# Editing an antibody against an IS200/IS605 family transposase

The target is an IS200/IS605 family transposase from the Bacteroidota/Chlorobiota group.

Target sequence: MKCHLIFCIKYRRKILYGKFDDDIKTIFQSVADNSDFDIDIMETDKDHVHFLISYPPNLSVTSIVRKLKQESTIFAWKFHSYTLKQYFWKKRTLWSDGYFVCSIGEANPNTVREYIRNQG

Starting antibody Fv, with heavy (H:) and light (L:) chains each numbered sequentially: VH: QVQLQQSGPELVKPGASVKISCKASGYSFRDSTANWVKQRPGQGLEWIGRISMFTGYTNYSEKFKGKATLTADKSSSTAYMHLSSLTSVDSAVYFCARRLYLLGSSGLLHYWGQGTSVTVSS VL: DILLTQSPAILSVSPGERVSLSCRASQSVDDKLHWYQQRTNGSPRPLIKYANELLSGIPSRFSGSGSGTDFTLNINSVESEDIADYFCQQHSRSLSTFGAGTKLELK

Folding the sequences together gives this model.
């Protein structure tokens, strides 16, 4: 099975650039390598990440999202805590709650833009 | 350009262990994963496992669990494979290999080391 | 685990012949199948990624096709430098596997 998956940096912080962007992509790939799903494509754009995911029918999208968010937060804070403290003072957070998901070829650009816009 | 330099040939006795190294140089992309592949003389390729240089996560082929242990030193860009309790079936050339791209889980092994020959003799 | 079965095990050919090498997966791998060449005493090198995408620097006489479970590597007109072992590889769900290989040799 395949899906598009999108989630956003908490508070729409535009931190996905430079070395942090390179490292977060590396972390996501490592998470997928330790999981029962595959990341076919991943792209970042300032405050959000877009995935194309291949996964078995017995694996829920909710569990994929949870693993990607939880482990990437752990490693991002392990390696980039100085940078992240400038944006997230009280809690070691990174990603907004929720996510956008759709089947391949069904993503409506307006629906994707509305999801991203509402994560402020 | 990326080059993978493996440690030299090993001649060891049955029951011993060996540690093979694979150092990457000339790398300009984040390749976070080192893969290990076994090839016995005149035979095909067997994937042993992989380690993330960044997170330390490992994955092993079921056949090699308990035989191979993968470690990495991110600061020197060096991956290691430890092979234990060696017997004659462990005599082979061992390759390290790395991916070119960070995006997706294609599994394509773009860069290959020269191989390390391990000979287990009684 | 996903098993890759390559056939034939050995293929004897004359220069200029067209050859086809088969790789069959025990379950669907979509298009995530890659082909490698290994010359005697050499390291493997990638030829084709994602079933049909020729890598840079690989001669155009090589091509690939297939999806799902059945895949083919073609060499349009075999040259002496193509004498080698050929392996297919898949990667799915954190595991990678290779086929046993096809040895291409001269008659």
């Amino acid at each position: 099975m395949k899906c598009h998956l999108i989630f956003c940096i908490k508070y729409r912080r535009k931190i996905l650039y430079g070395k942090f962007d390179d490292d977060i992509k590396t972390i996501f790939q490592s998470v997928a390598d330790n999981s029962d799903f595959d990341i076919d494509i991943m792209e970042t754009d300032k405050d959000h990440v877009h995935f194309l995911i291949s996964y078995p029918p017995n694996l829920s999208v909710t569990s994929i999202v949870r693993k990607l968010k939880q482990e990437s937060t752990i490693f991002a804070w392990k390696f980039h805590s100085y940078t992240l403290k400038q944006y997230f003072w009280k809690k070691r957070t990174l990603w907004s709650d929720g996510y956008f998901v759709c089947s391949i070829g069904e993503a409506n650009p307006n629906t994707v833009r509305e999801y991203i816009r509402n994560q402020g | 350009q990326v080059q993978l330099q493996q440690s030299g040939p090993e001649l060891v006795k049955p029951g011993a262990s060996v540690k093979i190294s694979c150092k990457a140089s000339g790398y300009s992309f984040r390749d976070s994963t080192a893969n290990w592949v076994k090839q016995r003389p005149g035979q095909g390729l067997e994937w042993i496992g992989r380690i993330s240089m960044f997170t330390g996560y490992t994955n092993y082929s079921e056949k090699f669990k308990g035989k191979a242990t993968l470690t990495a030193d991110k600061s020197s860009s060096t991956a290691y494979m430890h092979l234990s309790s060696l017997t004659s079936v462990d005599s082979a050339v061992y390759f390290c290999a790395r991916r070119l791209y960070l995006l997706g889980s294609s599994g394509l092994l773009h860069y290959w080391g020269q191989g390390t020959s391990v000979t287990v003799s009684s | 685990d996903i098993l890759l079965t390559q056939s034939p095990a050995i293929l004897s050919v004359s220069p200029g012949e067209r050859v086809s090498l088969s790789c069959r997966a025990s379950q669907s791998v979509d298009d995530k199948l890659h082909w490698y060449q290994q010359r005697t005493n050499g390291s493997p090198r990638p030829l084709i990624k994602y079933a049909n995408e020729l890598l840079s620097g690989i001669p155009s006489r090589f091509s690939g096709s297939g999806s799902g479970t059945d895949f083919t590597l073609n060499i349009n007109s075999v040259e002496s430098e193509d004498i080698a072992d050929y392996f297919c590889q898949q990667h799915s769900r954190s595991l990678s596997t290779f086929g046993a290989g096809t040895k291409l040799e001269l008659k």

Every structure and effect described here comes from computational prediction, with no lab measurement behind it.

## The heavy-chain loops

Problem: What does H:Tyr57Phe in CDR-H2 do to the starting design, our initial baseline?

Solution: Predicted binding is essentially unchanged. The tyrosine rests against target Asn34, Glu71 and Phe75 and hydrogen-bonds to Glu71. Phenylalanine loses that bond but keeps Asn34 and Phe75 and adds Ser30 and Val31, suggesting that the ring matters more than its hydroxyl. The baseline stays.

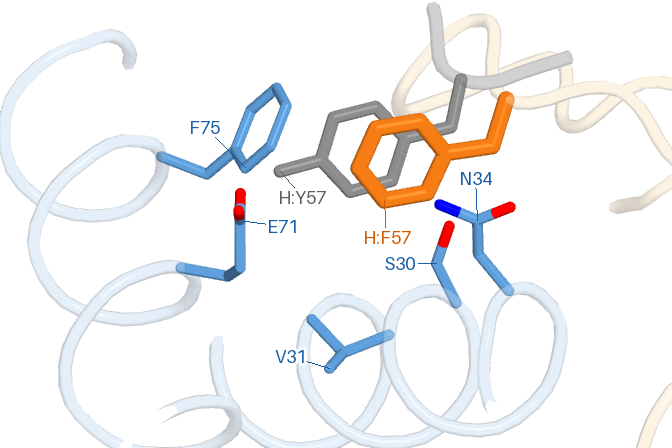
H:Tyr57Phe beside target Asn34, Glu71 and Phe75, with the old side chain gray, the new one orange and target residues blue. Dashes in these pictures mark polar contacts in a single prediction; a bond that most other predictions lack is treated as absent in the text.

Problem: How does H:Arg99Pro, at the base of CDR-H3, fare?

Solution: It is predicted to weaken binding greatly and is dropped. The arginine lies against target Gln29 and forms a salt bridge with Asp33. The variant yields no reliable complex, so we can only infer that losing the charge, constraining the backbone, or both are responsible.

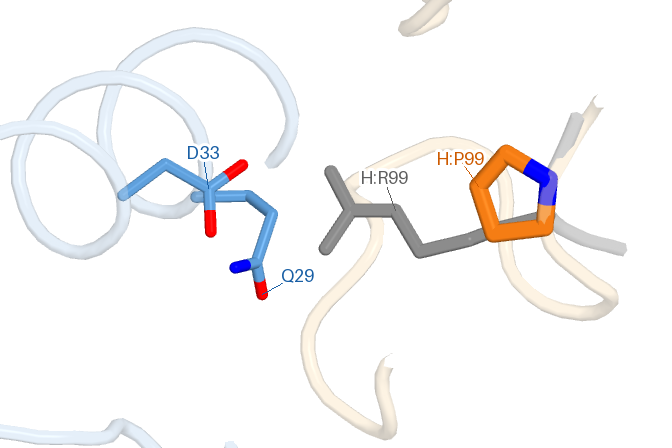
H:Arg99Pro overlaid on the baseline pose, near target Gln29 and Asp33.

Problem: What happens with H:Tyr57Asp in CDR-H2?

Solution: Predicted binding weakens sharply, and the edit is discarded. No dependable pose emerges. Aspartate removes the ring that tyrosine and phenylalanine both lay against target Phe75, and it would put a negative charge near Glu71. Either could contribute.

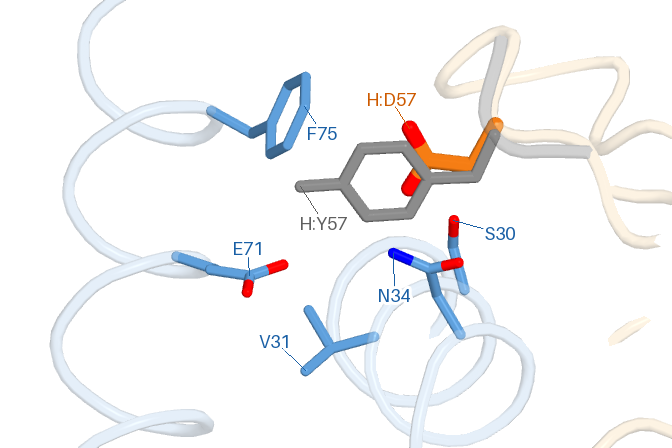
H:Tyr57Asp overlaid on the baseline pose, near target Asn34, Glu71 and Phe75.

Problem: Does H:Ser105Gly in CDR-H3 make a difference?

Solution: Binding is predicted to hold steady. The serine touches target Asp38 and hydrogen-bonds to Gln29 and the Ile39 backbone. Glycine retains only a bond to Gln29, through its own backbone, while H:Tyr101 gains contact with target Thr26. The serine side chain appears dispensable, but the baseline keeps it.

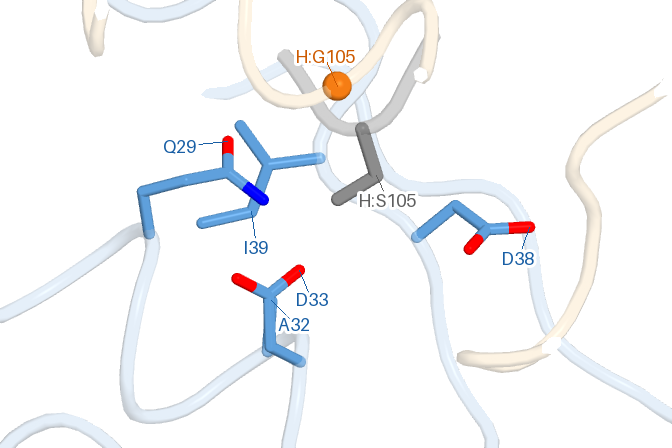
H:Ser105Gly with target Gln29, Asp38 and Ile39.

Problem: What comes of H:Leu103Tyr, in the middle of CDR-H3?

Solution: This edit is predicted to strengthen binding and joins the baseline. Leucine only grazes target Gln29 and Asp40. Tyrosine settles against Ile41 and Met42 on a target strand and hydrogen-bonds to the Met42 backbone. A longer, aromatic side chain with a polar tip seems to suit this spot, even though H:Arg99 loses contact with Gln29 and H:Ser105 loosens its hold on Asp38 and Ile39.

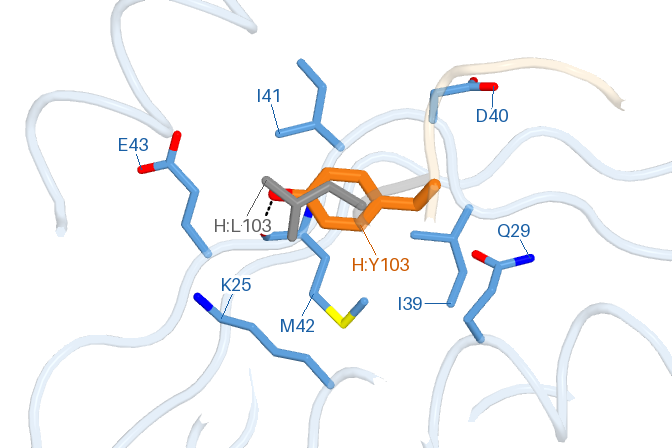
H:Leu103Tyr with target Gln29, Asp40, Ile41 and Met42.

Problem: How does the design respond to H:Ser32Ile in CDR-H1?

Solution: The edit is predicted to weaken binding, so serine stays. Serine just brushes target Thr26, whereas isoleucine presses against it. That added contact does not explain the loss, though a bulky, branched side chain may sit poorly within the antibody loop.

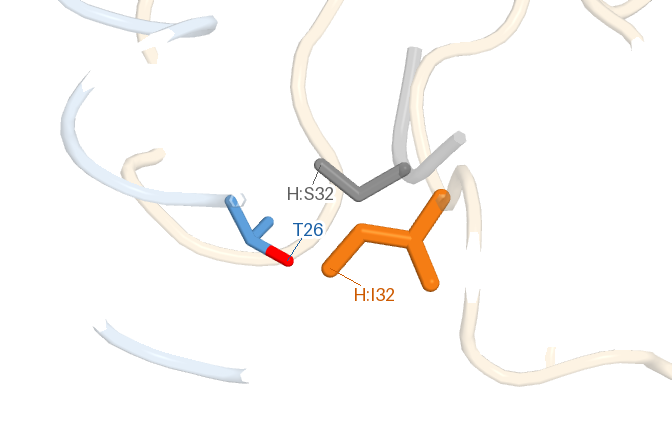
H:Ser32Ile next to target Thr26.

## CDR-L3 and the residues facing the target helix

Problem: What is the effect of L:Arg93Ala in CDR-L3?

Solution: Little changes in predicted binding, and the baseline stands. Arginine leans on target Pro56, while alanine only skims Ser35 and Asp36. Elsewhere, H:Gly104 gains a backbone hydrogen bond with target Ile39. The arginine apparently contributes little, despite the acidic residues nearby.

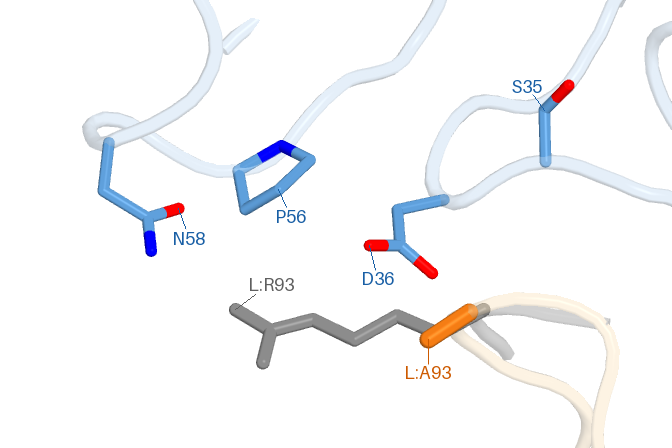
L:Arg93Ala with target Ser35, Asp36 and Pro56.

Problem: Where does H:Arg50Tyr, at the start of CDR-H2, leave the design?

Solution: Weaker binding is predicted, and arginine is retained. Both residues lie against target Asp33 and hydrogen-bonds to its backbone are present with either, so the contacts alone do not account for the result. Charge is a plausible reason: this arginine forms a salt bridge with Asp33 in the starting model, which tyrosine cannot do.

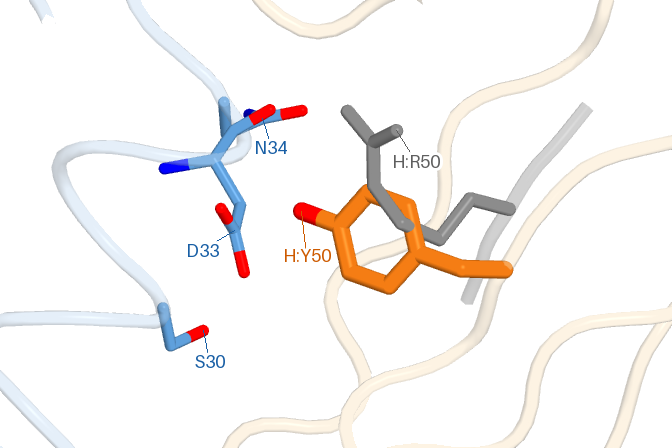
H:Arg50Tyr with target Ser30, Asp33 and Asn34.

Problem: Does L:Ser94Gly in CDR-L3 shift anything?

Solution: The binding prediction stays level, as does the baseline. Serine makes glancing contact with target Ala32 through Ser35, and glycine is similarly loose against Asp33, Ser35 and Asp38. H:Asn59 regains a hydrogen bond to the Asp33 backbone, with no evident net benefit.

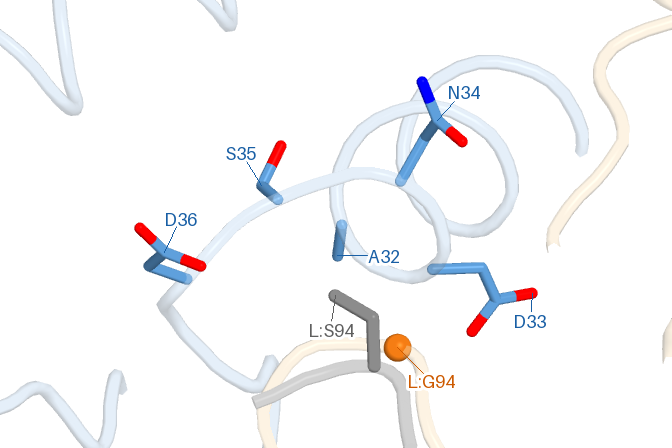
L:Ser94Gly beside target residues Ala32 through Asp36.

Problem: What follows from H:Ser52Arg in CDR-H2?

Solution: It is predicted to weaken binding severely and is set aside. The small serine hydrogen-bonds to Ser30 on the target helix. With arginine, no trustworthy complex is modelled. There is probably too little room for a long side chain here, however acidic the surrounding surface.

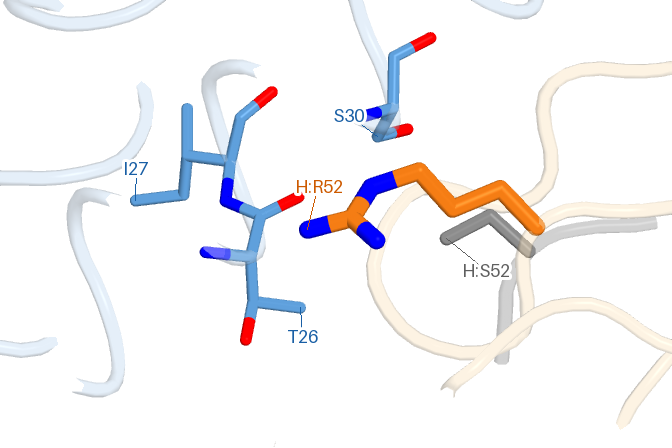
H:Ser52Arg overlaid on the baseline pose, near target Thr26, Ile27 and Ser30.

Problem: How does H:Arg99Pro behave now that the baseline carries H:Tyr103?

Solution: It is again predicted to weaken binding, though less drastically, and is not kept. The salt bridge to target Asp33 disappears, and proline makes no lasting contact. H:Gly104 gains a backbone hydrogen bond to target Gln29, while H:Asp31 sits near the like-charged target Asp23. Both proline variants are consistent with Asp33 favoring a positive partner, although backbone effects may also matter.

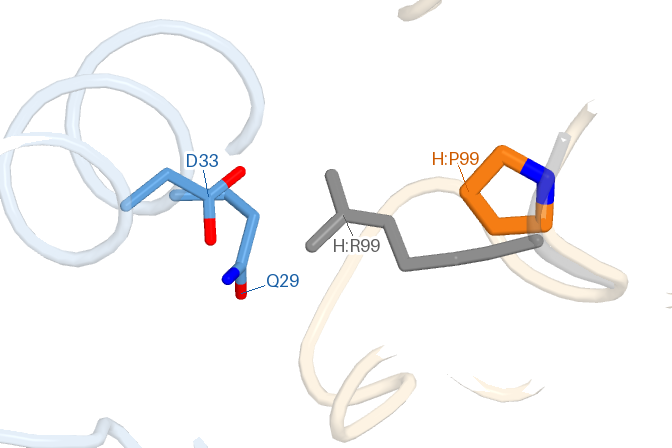
H:Arg99Pro with target Gln29 and Asp33.

Problem: What does L:Arg93Tyr do in CDR-L3?

Solution: Binding is predicted to strengthen, making this the new baseline. Where arginine rests only on target Pro56, tyrosine spreads across Asp36, Phe37, Asp38, Tyr55 and Pro56. Since alanine makes no difference here, the gain likely comes from the broad ring covering this patch rather than from removing the charge.

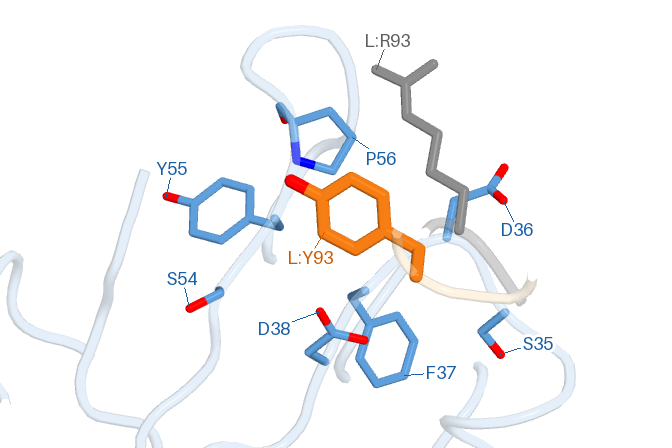
L:Arg93Tyr with target Asp36, Phe37, Asp38, Tyr55 and Pro56.

## Around the aromatic contacts

Problem: How does H:Phe54Leu, at the tip of CDR-H2, compare?

Solution: Predicted binding is about the same, and phenylalanine remains. Its ring contacts target Asp23, Thr26, Ile27 and Phe79, and leucine reaches all but Ile27. The model also gains a salt bridge from H:Arg50 to Asp33 and a backbone hydrogen bond from L:Tyr93 to Asp38. A sizeable hydrophobic side chain seems sufficient between these helices.

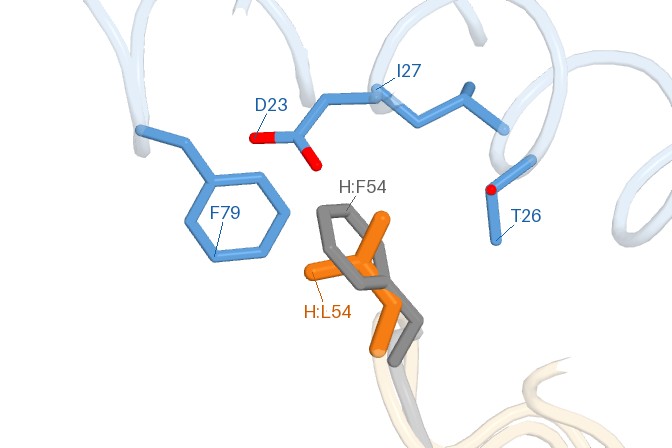
H:Phe54Leu with target Asp23, Thr26, Ile27 and Phe79.

Problem: What results from L:Ser92Thr in CDR-L3?

Solution: No real change in binding is predicted, so the edit is not adopted. Serine has no consistent target contact, and threonine only brushes Asp38. The neighboring L:Tyr93 adds a backbone hydrogen bond to Asp38, but position 92 itself looks peripheral.

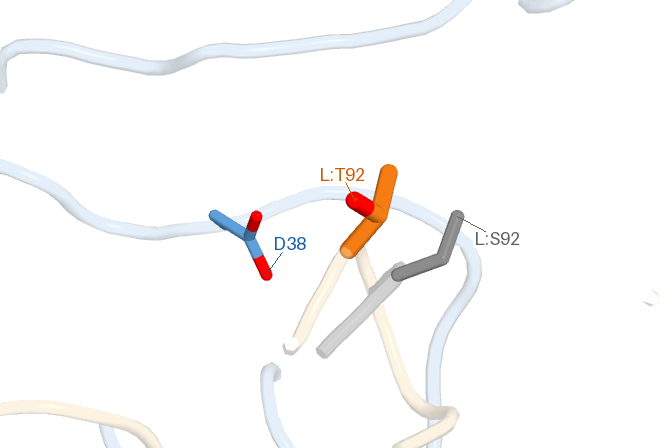
L:Ser92Thr near target Asp38.

Problem: Does H:Gly104Ala in CDR-H3 alter the picture?

Solution: The edit is predicted to be neutral, and glycine stays. Glycine skims target Ile39 and Asp40, whereas alanine's backbone hydrogen-bonds to Gln29. New bonds also link H:Ser105 to Ile39, L:Tyr93 to Asp38 and L:Ser94 to Ser35. However, H:Leu102 loses contact with target Lys25 and Gln29, and H:Tyr103 with Ile41. The gains and losses may simply cancel.

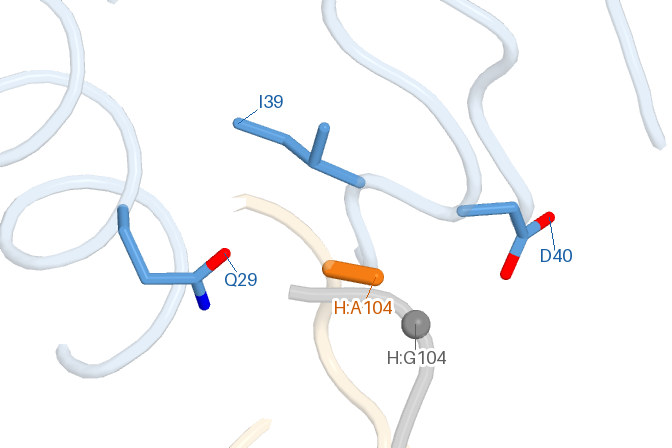
H:Gly104Ala with target Gln29, Ile39 and Asp40.

Problem: What does L:Ser94Gly do with L:Tyr93 now beside it?

Solution: Once more, predicted binding hardly moves, and the baseline holds. Both residues touch the target only lightly around Asp33 and Ser35. H:Arg50 gains a salt bridge to Asp33 and H:Asn59 a bond to its backbone. Meanwhile, H:Tyr103 replaces H:Leu102 against target Lys25, giving up Ile41 and its bond to Met42. Those particular tyrosine contacts can apparently be traded for others.

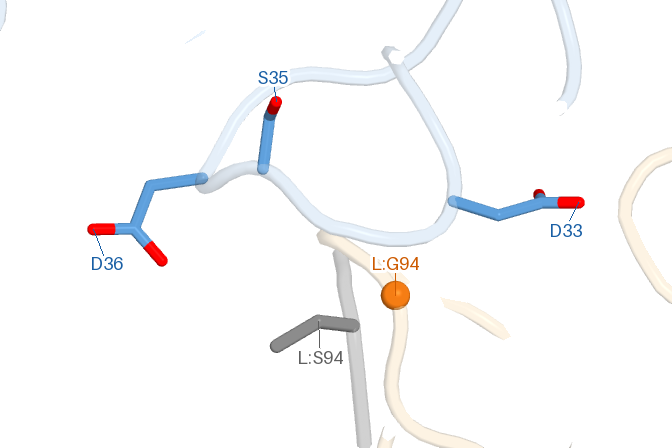
L:Ser94Gly with target Asp33, Ser35 and Asp36.

Problem: How does L:Ser94Thr fare at the same position?

Solution: Binding is predicted to remain comparable, so serine is kept. Threonine sits more snugly against target Asn34 and Ser35 than serine does against Asp33, Ser35 and Asp36. The closer fit brings no clear advantage, suggesting that several small residues serve equally well.

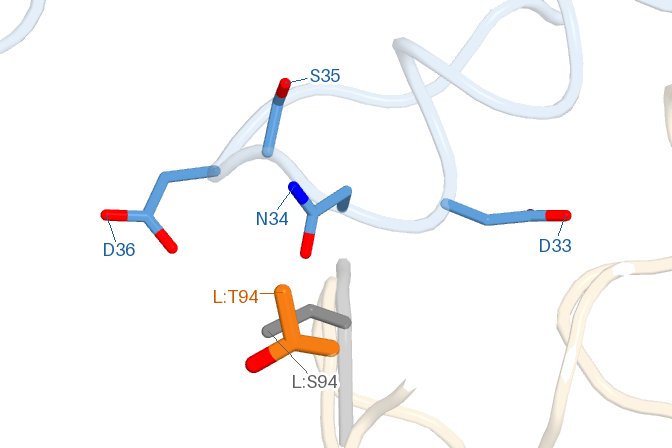
L:Ser94Thr beside target residues Asp33 through Asp36.

## What the target favors

The best design carries H:Leu103Tyr and L:Arg93Tyr, and is predicted to bind far more strongly than the start, with a confidently modelled interface.

Its sequence: VH: QVQLQQSGPELVKPGASVKISCKASGYSFRDSTANWVKQRPGQGLEWIGRISMFTGYTNYSEKFKGKATLTADKSSSTAYMHLSSLTSVDSAVYFCARRLYLYGSSGLLHYWGQGTSVTVSS VL: DILLTQSPAILSVSPGERVSLSCRASQSVDDKLHWYQQRTNGSPRPLIKYANELLSGIPSRFSGSGSGTDFTLNINSVESEDIADYFCQQHSYSLSTFGAGTKLELK

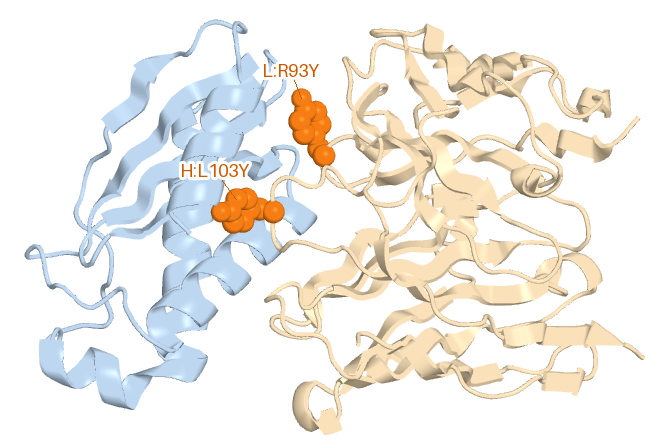
The whole final complex, with the target pale blue, the antibody pale orange and the side chains at H:Tyr103 and L:Tyr93 as orange spheres.

The predictions favor tyrosine at two lightly engaged sites: H:103, reaching target Ile41 and Met42, and L:93, covering Asp36 through Asp38, Tyr55 and Pro56. They also favor a ring at H:57 against target Phe75, while phenylalanine and leucine both suit H:54 against Phe79.

Around target Asp33, they favor keeping H:Arg50 and H:Arg99. H:Arg30 and L:Lys32 also form modelled salt bridges, with target Asp22 and Asp38 respectively, though neither was edited. Small serines are preferred over the larger residues tried at H:32 and H:52, facing target Thr26 and Ser30. Swaps among small residues at H:104, H:105, L:92 and L:94 make little predicted difference.

The choices to avoid, according to the predictions, are aspartate at H:57, arginine at H:52 and proline at H:99, followed by tyrosine at H:50 and isoleucine at H:32.